The target was an XRE family transcriptional regulator.

Target sequence: MSNRLVTLRNERGFSQARLAELAGVDRKTINRIENGHFSPSLDTLTRLSVVLKCRLSDLVESRRARK

Starting nanobody binder, numbered sequentially along the chain: QVQLVESGGGLVQAGGSLRLSCAASRSTAIVLLLGWYRQAPGKQRELVADITKKLSTNYADSVKGRFTIARDNAKNTAYLQMNSLKPEDTAVYYCNAILRGSYYFNLWGQGTQVTVSS

Computed backbone of the complex, before any changes:
């Protein structure tokens, strides 16, 4: 997750501060997520996916629920 | 419901200029971000420029120094001034908005053709 968030944020050209502003979270929260020190809520992940124009699955690790 | 009203575009010779505008009309949601993406035939849609409600701007490297994005918060309208246009700028330009109402969502315009002839 943290590596994917950094990658997607950089691809969109967002600073941590800009991403935090748009997603409605503290910049410290973005920094903690990216450093692996915080697991965001589903609501926060959803807002991040909208801001980053990606699917929610693009932010989480590649583990799929089997039927 | 919220709509993106796009204007501008057209045909211009290389070295010329065009100005695009995009308004988020009748929005009850907060318009957090306005901007443009472009898509040339056979290519993926790519960011051109965007601007936040606090007027912080972001540009693709390919347009930096040639394009300027601005925003009028009172009208929820963004403007893209495109100078020193090149044939490789030829694309359909799509306005995009990120809105916060009850939920966050993206809204896309219909697209505006920009053609730069050599």
């Amino acid at each position: 997750m943290s590596n994917r968030l950094v990658t997607l944020r950089n691809e969109r050209g967002f600073s941590q501060a800009r991403l935090a502003e748009l997603a409605g979270v503290d910049r410290k929260t973005i920094n903690r997520i990216e450093n692996g020190h915080f697991s965001p809520s589903l609501d926060t992940l959803t807002r991040l996916s909208v801001v980053l124009k990606c699917r929610l699955s693009d932010l989480v690790e590649s583990r799929r629920a089997r039927k | 419901q919220v709509q993106l009203v796009e204007s501008g575009g057209g045909l211009v010779q290389a070295g010329g200029s065009l100005r695009l505008s995009c308004a988020a009309s009748r929005s009850t949601a907060i318009v957090l971000l306005l901007g443009w993406y472009r898509q040339a035939p056979g290519k993926q849609r790519e960011l051109v420029a965007d601007i936040t409600k606090k007027l912080s701007t972001n540009y693709a490297d390919s347009v930096k120094g040639r394009f300027t994005i601005a925003r009028d918060n009172a009208k929820n309208t963004a403007y893209l001034q495109m100078n020193s246009l090149k044939p490789e700028d030829t694309a359909v330009y799509y306005c995009n908005a990120i809105l916060r109402g009850s939920y966050y969502f993206n809204l896309w315009g219909q697209g505006t053709q920009v053609t730069v002839s050599s």

All structures and binding outcomes described here were computed predictions, not measurements.

The first design put methionine in place of Tyr104 and isoleucine in place of Asn106, both in CDR3. The tyrosine had lain against target Leu22, Ala23, Arg47, Val50 and Val51, while the asparagine had hydrogen-bonded to target Lys53 and the Val50 backbone. This variant was predicted to lose much of its affinity. No reliable binding mode emerged. Isoleucine's inability to form those side-chain hydrogen bonds may have contributed, although the mutations were not separated.

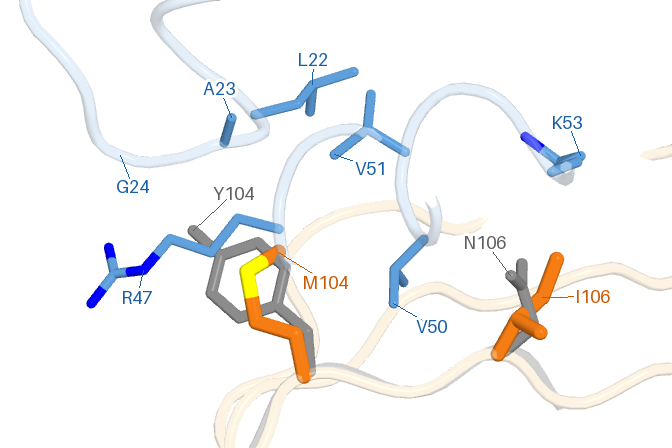
Methionine for Tyr104 and isoleucine for Asn106 near target Leu22, Val50 and Lys53, with old side chains gray, new ones orange and target residues blue. Dashes in these pictures mark polar contacts in a single prediction; the text goes by what most predictions agree on, which may be fewer bonds.

In CDR2, arginine in place of Lys54, which had rested on target Glu21, was combined with threonine in place of Ser56, which had a backbone hydrogen bond with target Arg18. The pair hindered predicted binding. The complex could not be modelled with confidence, leaving it unclear why such conservative substitutions were unfavorable.

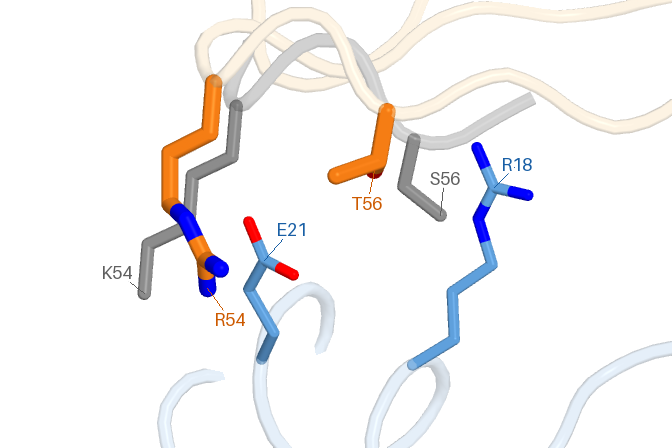
Arginine for Lys54 and threonine for Ser56, with target Arg18 and Glu21.

Another CDR2 design carried arginine in place of Thr52 and asparagine in place of Ser56. The threonine had only grazed target Arg18, Glu21 and Leu22, and the serine had bonded to Arg18. With these mutations, the binder appeared in the model to underperform the parent sequence. It docked differently, with Arg52 meeting target Leu42, Asp43 and Thr46 and Asn56 finding no lasting partner. A salt bridge to Asp43 apparently did not compensate for the original arrangement.

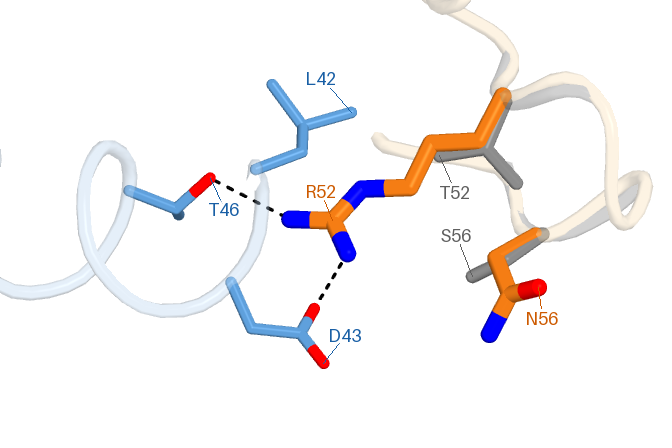
Arginine for Thr52 and asparagine for Ser56, with target Leu42, Asp43 and Thr46 and the old binder overlaid on the new pose.

Glycine in place of Lys54 and asparagine in place of Tyr104 removed side chains that had contacted target Glu21 and the patch around target Leu22 and Val50, respectively. When both were introduced, predicted binding stayed about the same, and the parent sequence was retained. Gly54 made no persistent contact, but Asn104 kept a hydrogen bond to the Leu22 backbone. New contacts from binder Leu47 to target Arg12 and binder Tyr103 to target Asp43 may have offset the lost packing.

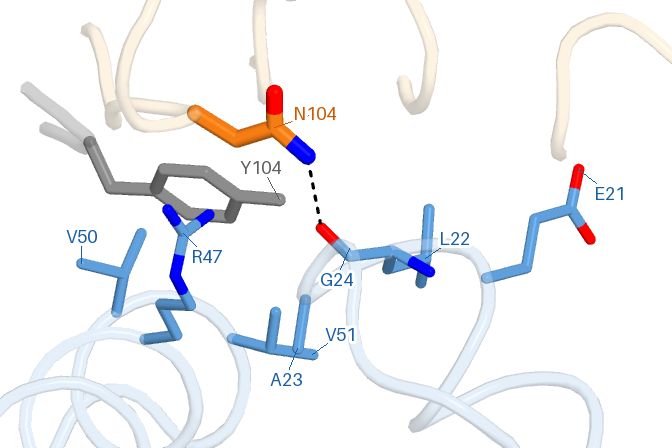
Asparagine for Tyr104, with target Leu22, Ala23, Arg47, Val50 and Val51.

Binding was next evaluated for aspartate in place of both Ser56 and Asn106, which had hydrogen-bonded to target Arg18 and to target Val50 and Lys53, respectively. The pair helped predicted binding and became the parent sequence. Asp56 kept the backbone hydrogen bond and added a salt bridge to Arg18, while Asp106 traded the asparagine's contacts for a salt bridge to Lys53. Matching these basic residues with carboxylates probably explained the gain, though neither mutation could be credited alone.

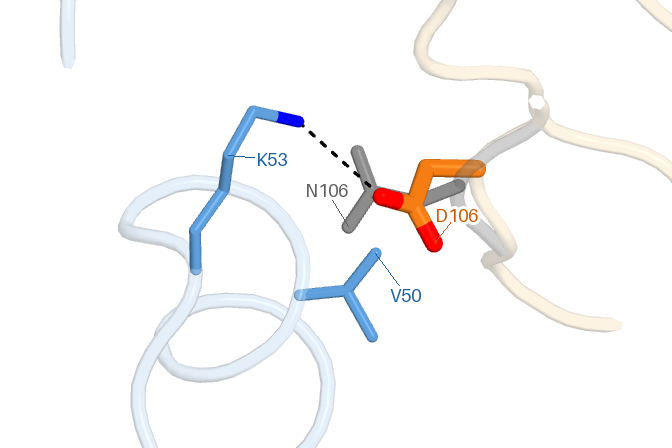
Aspartate for Asn106, with target Val50 and Lys53.

Alanine was then put in place of Asp106, the salt-bridge partner of target Lys53. The alanine variant suffered a large predicted loss of affinity and had no well-defined placement on the target. Because a methyl group offers neither charge nor hydrogen bonding, this single mutation suggested that the lysine needed a polar partner here.

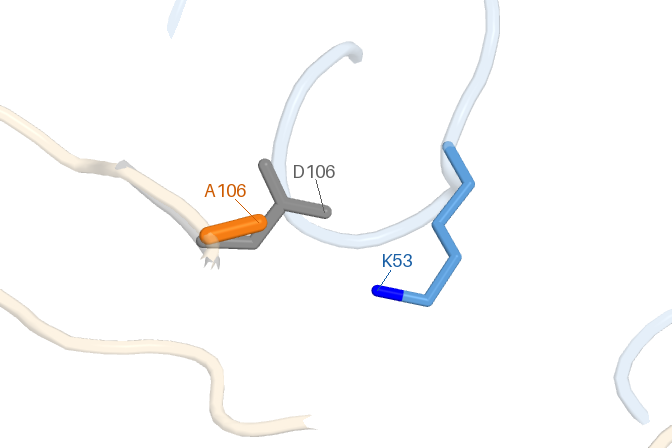
Alanine for Asp106, overlaid on the earlier pose beside target Lys53.

Aspartate in place of Asn58 in CDR2 was paired with glutamate in place of Asn96 in CDR3. The asparagines had hydrogen-bonded to the target Arg12 backbone and to target Lys53, respectively. For this binder, the combination severely hindered predicted binding, and no dependable complex was obtained. Glu96 might have crowded binder Asp106 with like charge, or Asp58 might have been a poor partner for the backbone.

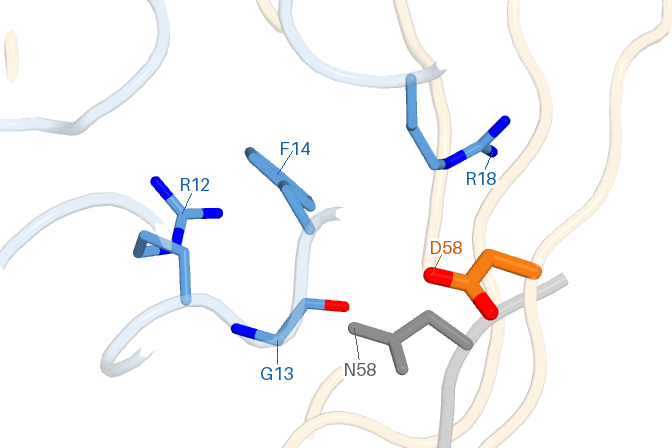
Aspartate for Asn58, with target Arg12, Gly13, Phe14 and Arg18.

A further design had phenylalanine in place of Asp50 in CDR2 and tyrosine in place of Ile98 in CDR3. The aspartate had formed a salt bridge with target Arg18, and the isoleucine had leaned on target Val51. With both rings present, the modelled binder fell far short of the parent sequence. Its position on the target was uncertain. Loss of the charge pair or a poor fit at position 98 could have been responsible.

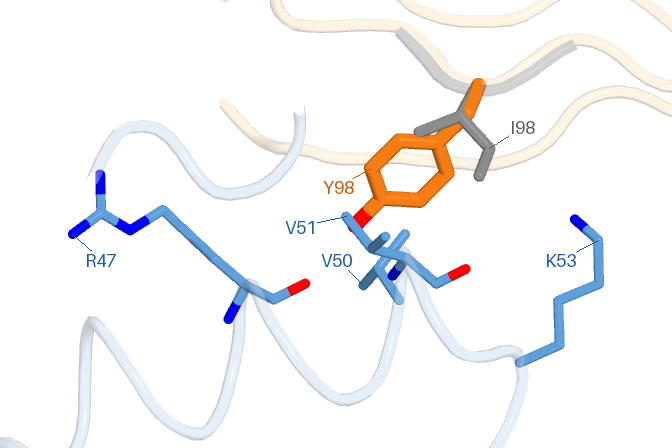
Tyrosine for Ile98, overlaid on the earlier pose with target Arg47, Val50, Val51 and Lys53.

Arginine in place of Leu32 altered a CDR1 residue that had only brushed target Leu22. Once it was introduced, predicted binding weakened sharply. Arg32 hydrogen-bonded to the backbone of target Glu21 and Leu22, but binder Thr52 and Lys54 lost packing contacts and binder Asp56 lost its salt bridge to target Arg18. Like charges also approached each other, binder Asp56 nearing target Glu21 and binder Arg100 nearing target Arg47. Accommodating the long side chain seemed to have shifted the interface unfavorably.

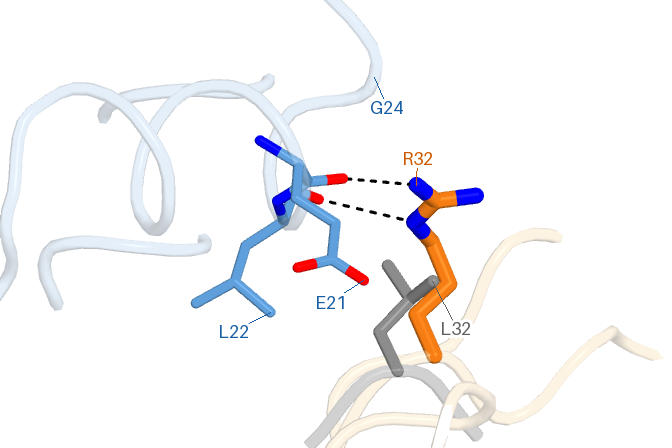
Arginine for Leu32, with target Glu21, Leu22 and Gly24.

Binding was evaluated for asparagine in place of Thr52, which in the parent sequence sat against target Arg18. The mutation greatly hurt predicted binding. Asn52 hydrogen-bonded to target Glu21, but the salt bridge from binder Asp56 to Arg18 disappeared, as did the packing of binder Tyr104 on target Leu22. Threonine's compact, branched shape may have helped hold those contacts in register.

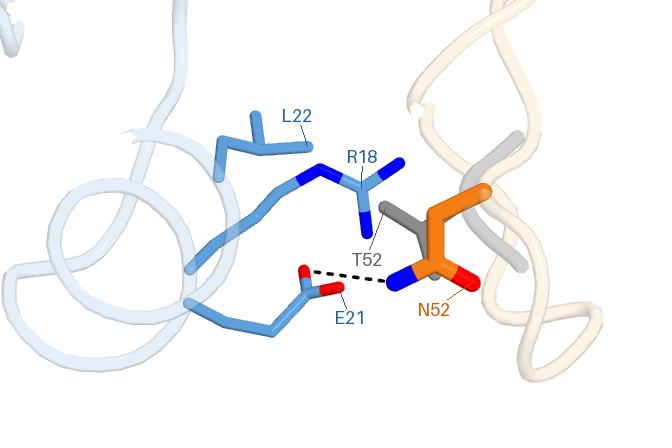
Asparagine for Thr52, with target Arg18, Glu21 and Leu22.

Arginine in place of Leu55, a CDR2 residue without a stable target contact, was tested with glutamate in place of Asp106, the partner of target Lys53. This variant gained predicted affinity and was carried forward. Arg55 likewise made no steady contact, and Glu106 preserved the salt bridge. Binder Thr52 gained a hydrogen bond to target Glu21 and packing against Glu21 and Leu22, while binder Trp108 left target Lys53. The longer acid may have let the binder settle differently, but a role for Arg55 was not excluded.

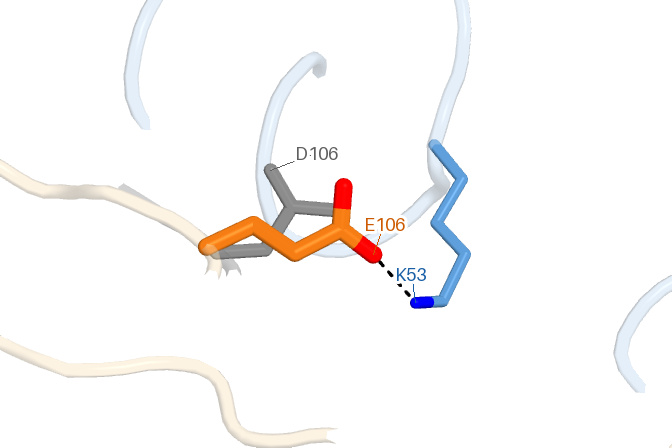
Glutamate for Asp106, with target Lys53.

Leucine was put in place of Asn58, which had hydrogen-bonded to the target Arg12 backbone. For this binder, the mutation helped predicted binding, and the design became the parent sequence. Leu58 nestled against target Phe14 and Arg18. Covering the aromatic ring and the arginine's aliphatic stem was probably worth more than the surrendered hydrogen bond.

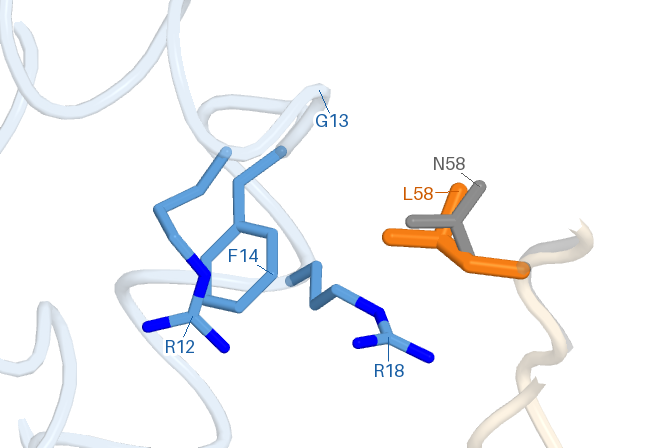
Leucine for Asn58, with target Arg12, Gly13, Phe14 and Arg18.

Serine was then placed at both Asp56 and Glu106, the salt-bridge partners of target Arg18 and Lys53. With these mutations, the binder was predicted to perform far below the parent sequence. No credible docking arrangement was found. Short, neutral hydroxyl side chains presumably could not substitute for the two charge pairs, although the share of each was unresolved.

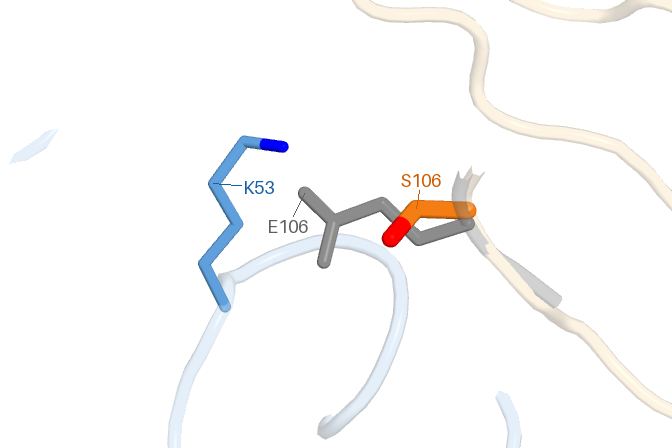
Serine for Glu106, overlaid on the earlier pose beside target Lys53.

Arginine in place of the binder's own Lys53, a CDR2 residue that had scarcely reached target Glu21, accompanied lysine in place of Ile98, which had lain against target Val50 and Val51. When both were introduced, computed binding became much weaker, and the binding mode was indeterminate. A positive charge against the valines, near basic target residues, was a plausible cause, but it was not tested separately.

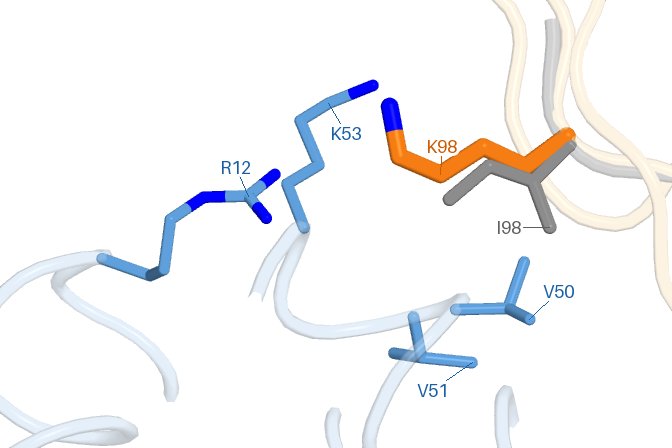
Lysine for Ile98, overlaid on the earlier pose with target Arg12, Val50, Val51 and Lys53.

Binding was evaluated for serine in place of Asp50, which had paired with target Arg18, together with tryptophan in place of Phe105, a CDR3 residue in marginal contact with target Val50. The combination hurt predicted binding badly and gave no trustworthy complex. As with phenylalanine at position 50, removal of the salt bridge was a likely factor, though the bulkier tryptophan could also have interfered.

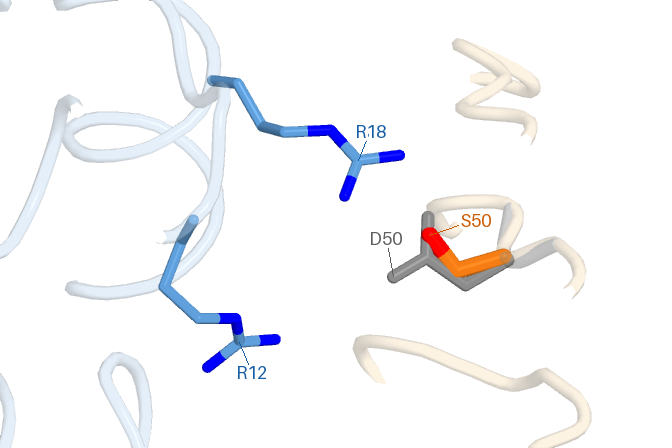
Serine for Asp50, overlaid on the earlier pose with target Arg12 and Arg18.

Aspartate was put in place of Tyr104, which had covered target Leu22, Ala23, Arg47, Val50 and Val51 and hydrogen-bonded to the Leu22 and Ala23 backbone. This variant roughly kept its predicted affinity and was not adopted. Asp104 touched only Val50. Binder Lys53 gained a backbone hydrogen bond with target Glu21, and binder Arg100 bonded to the target Leu22 backbone while approaching the like-charged target Arg47. The new bonds may have compensated for the missing ring.

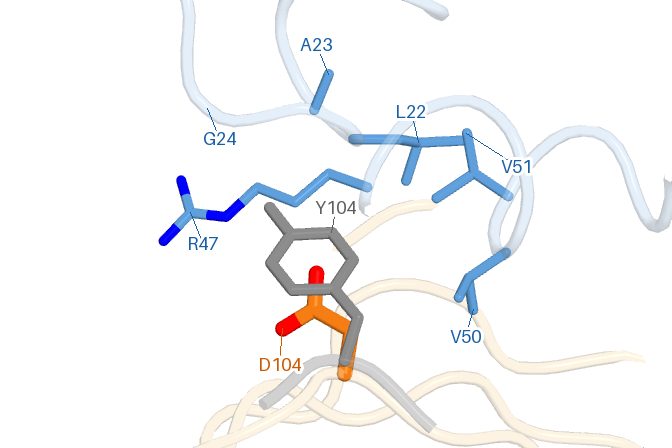
Aspartate for Tyr104, with target Leu22, Ala23, Arg47, Val50 and Val51.

The best design overall carried arginine in place of Leu55, aspartate in place of Ser56, leucine in place of Asn58 and glutamate in place of Asn106. It had a confidently modelled interface and was predicted to bind far better than the starting nanobody.

Final sequence: QVQLVESGGGLVQAGGSLRLSCAASRSTAIVLLLGWYRQAPGKQRELVADITKKRDTLYADSVKGRFTIARDNAKNTAYLQMNSLKPEDTAVYYCNAILRGSYYFELWGQGTQVTVSS

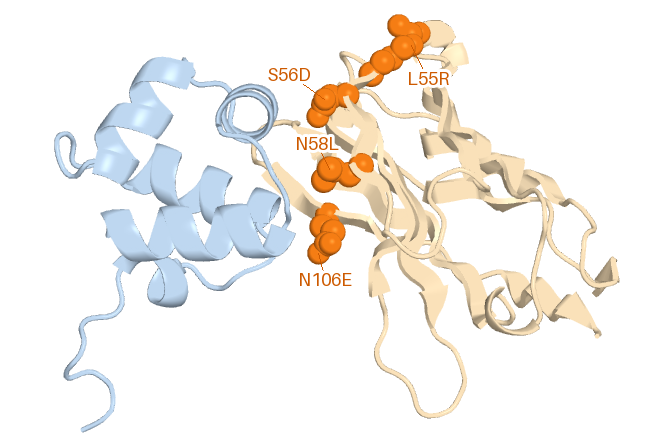
The final complex, with the target pale blue, the binder pale orange and side chains that differ from the start shown as orange spheres.

The predictions favored acidic partners for two basic target residues: binder Asp50 and Asp56 for Arg18, and an acid at binder position 106 for Lys53, supported by a hydrogen bond from Asn96. They also favored leucine at binder position 58 against target Phe14 and Arg18, and threonine at 52 beside target Arg18, Glu21 and Leu22. Nonpolar Ile98 appeared suited to target Val50 and Val51, although it was only replaced in double mutants. Binder Tyr104 made broad contact yet tolerated small polar replacements. The predictions argued against removing the salt bridges, adding acids at 58 and 96 together, or placing arginine at 32 or asparagine at 52, where new hydrogen bonds came at the expense of established contacts.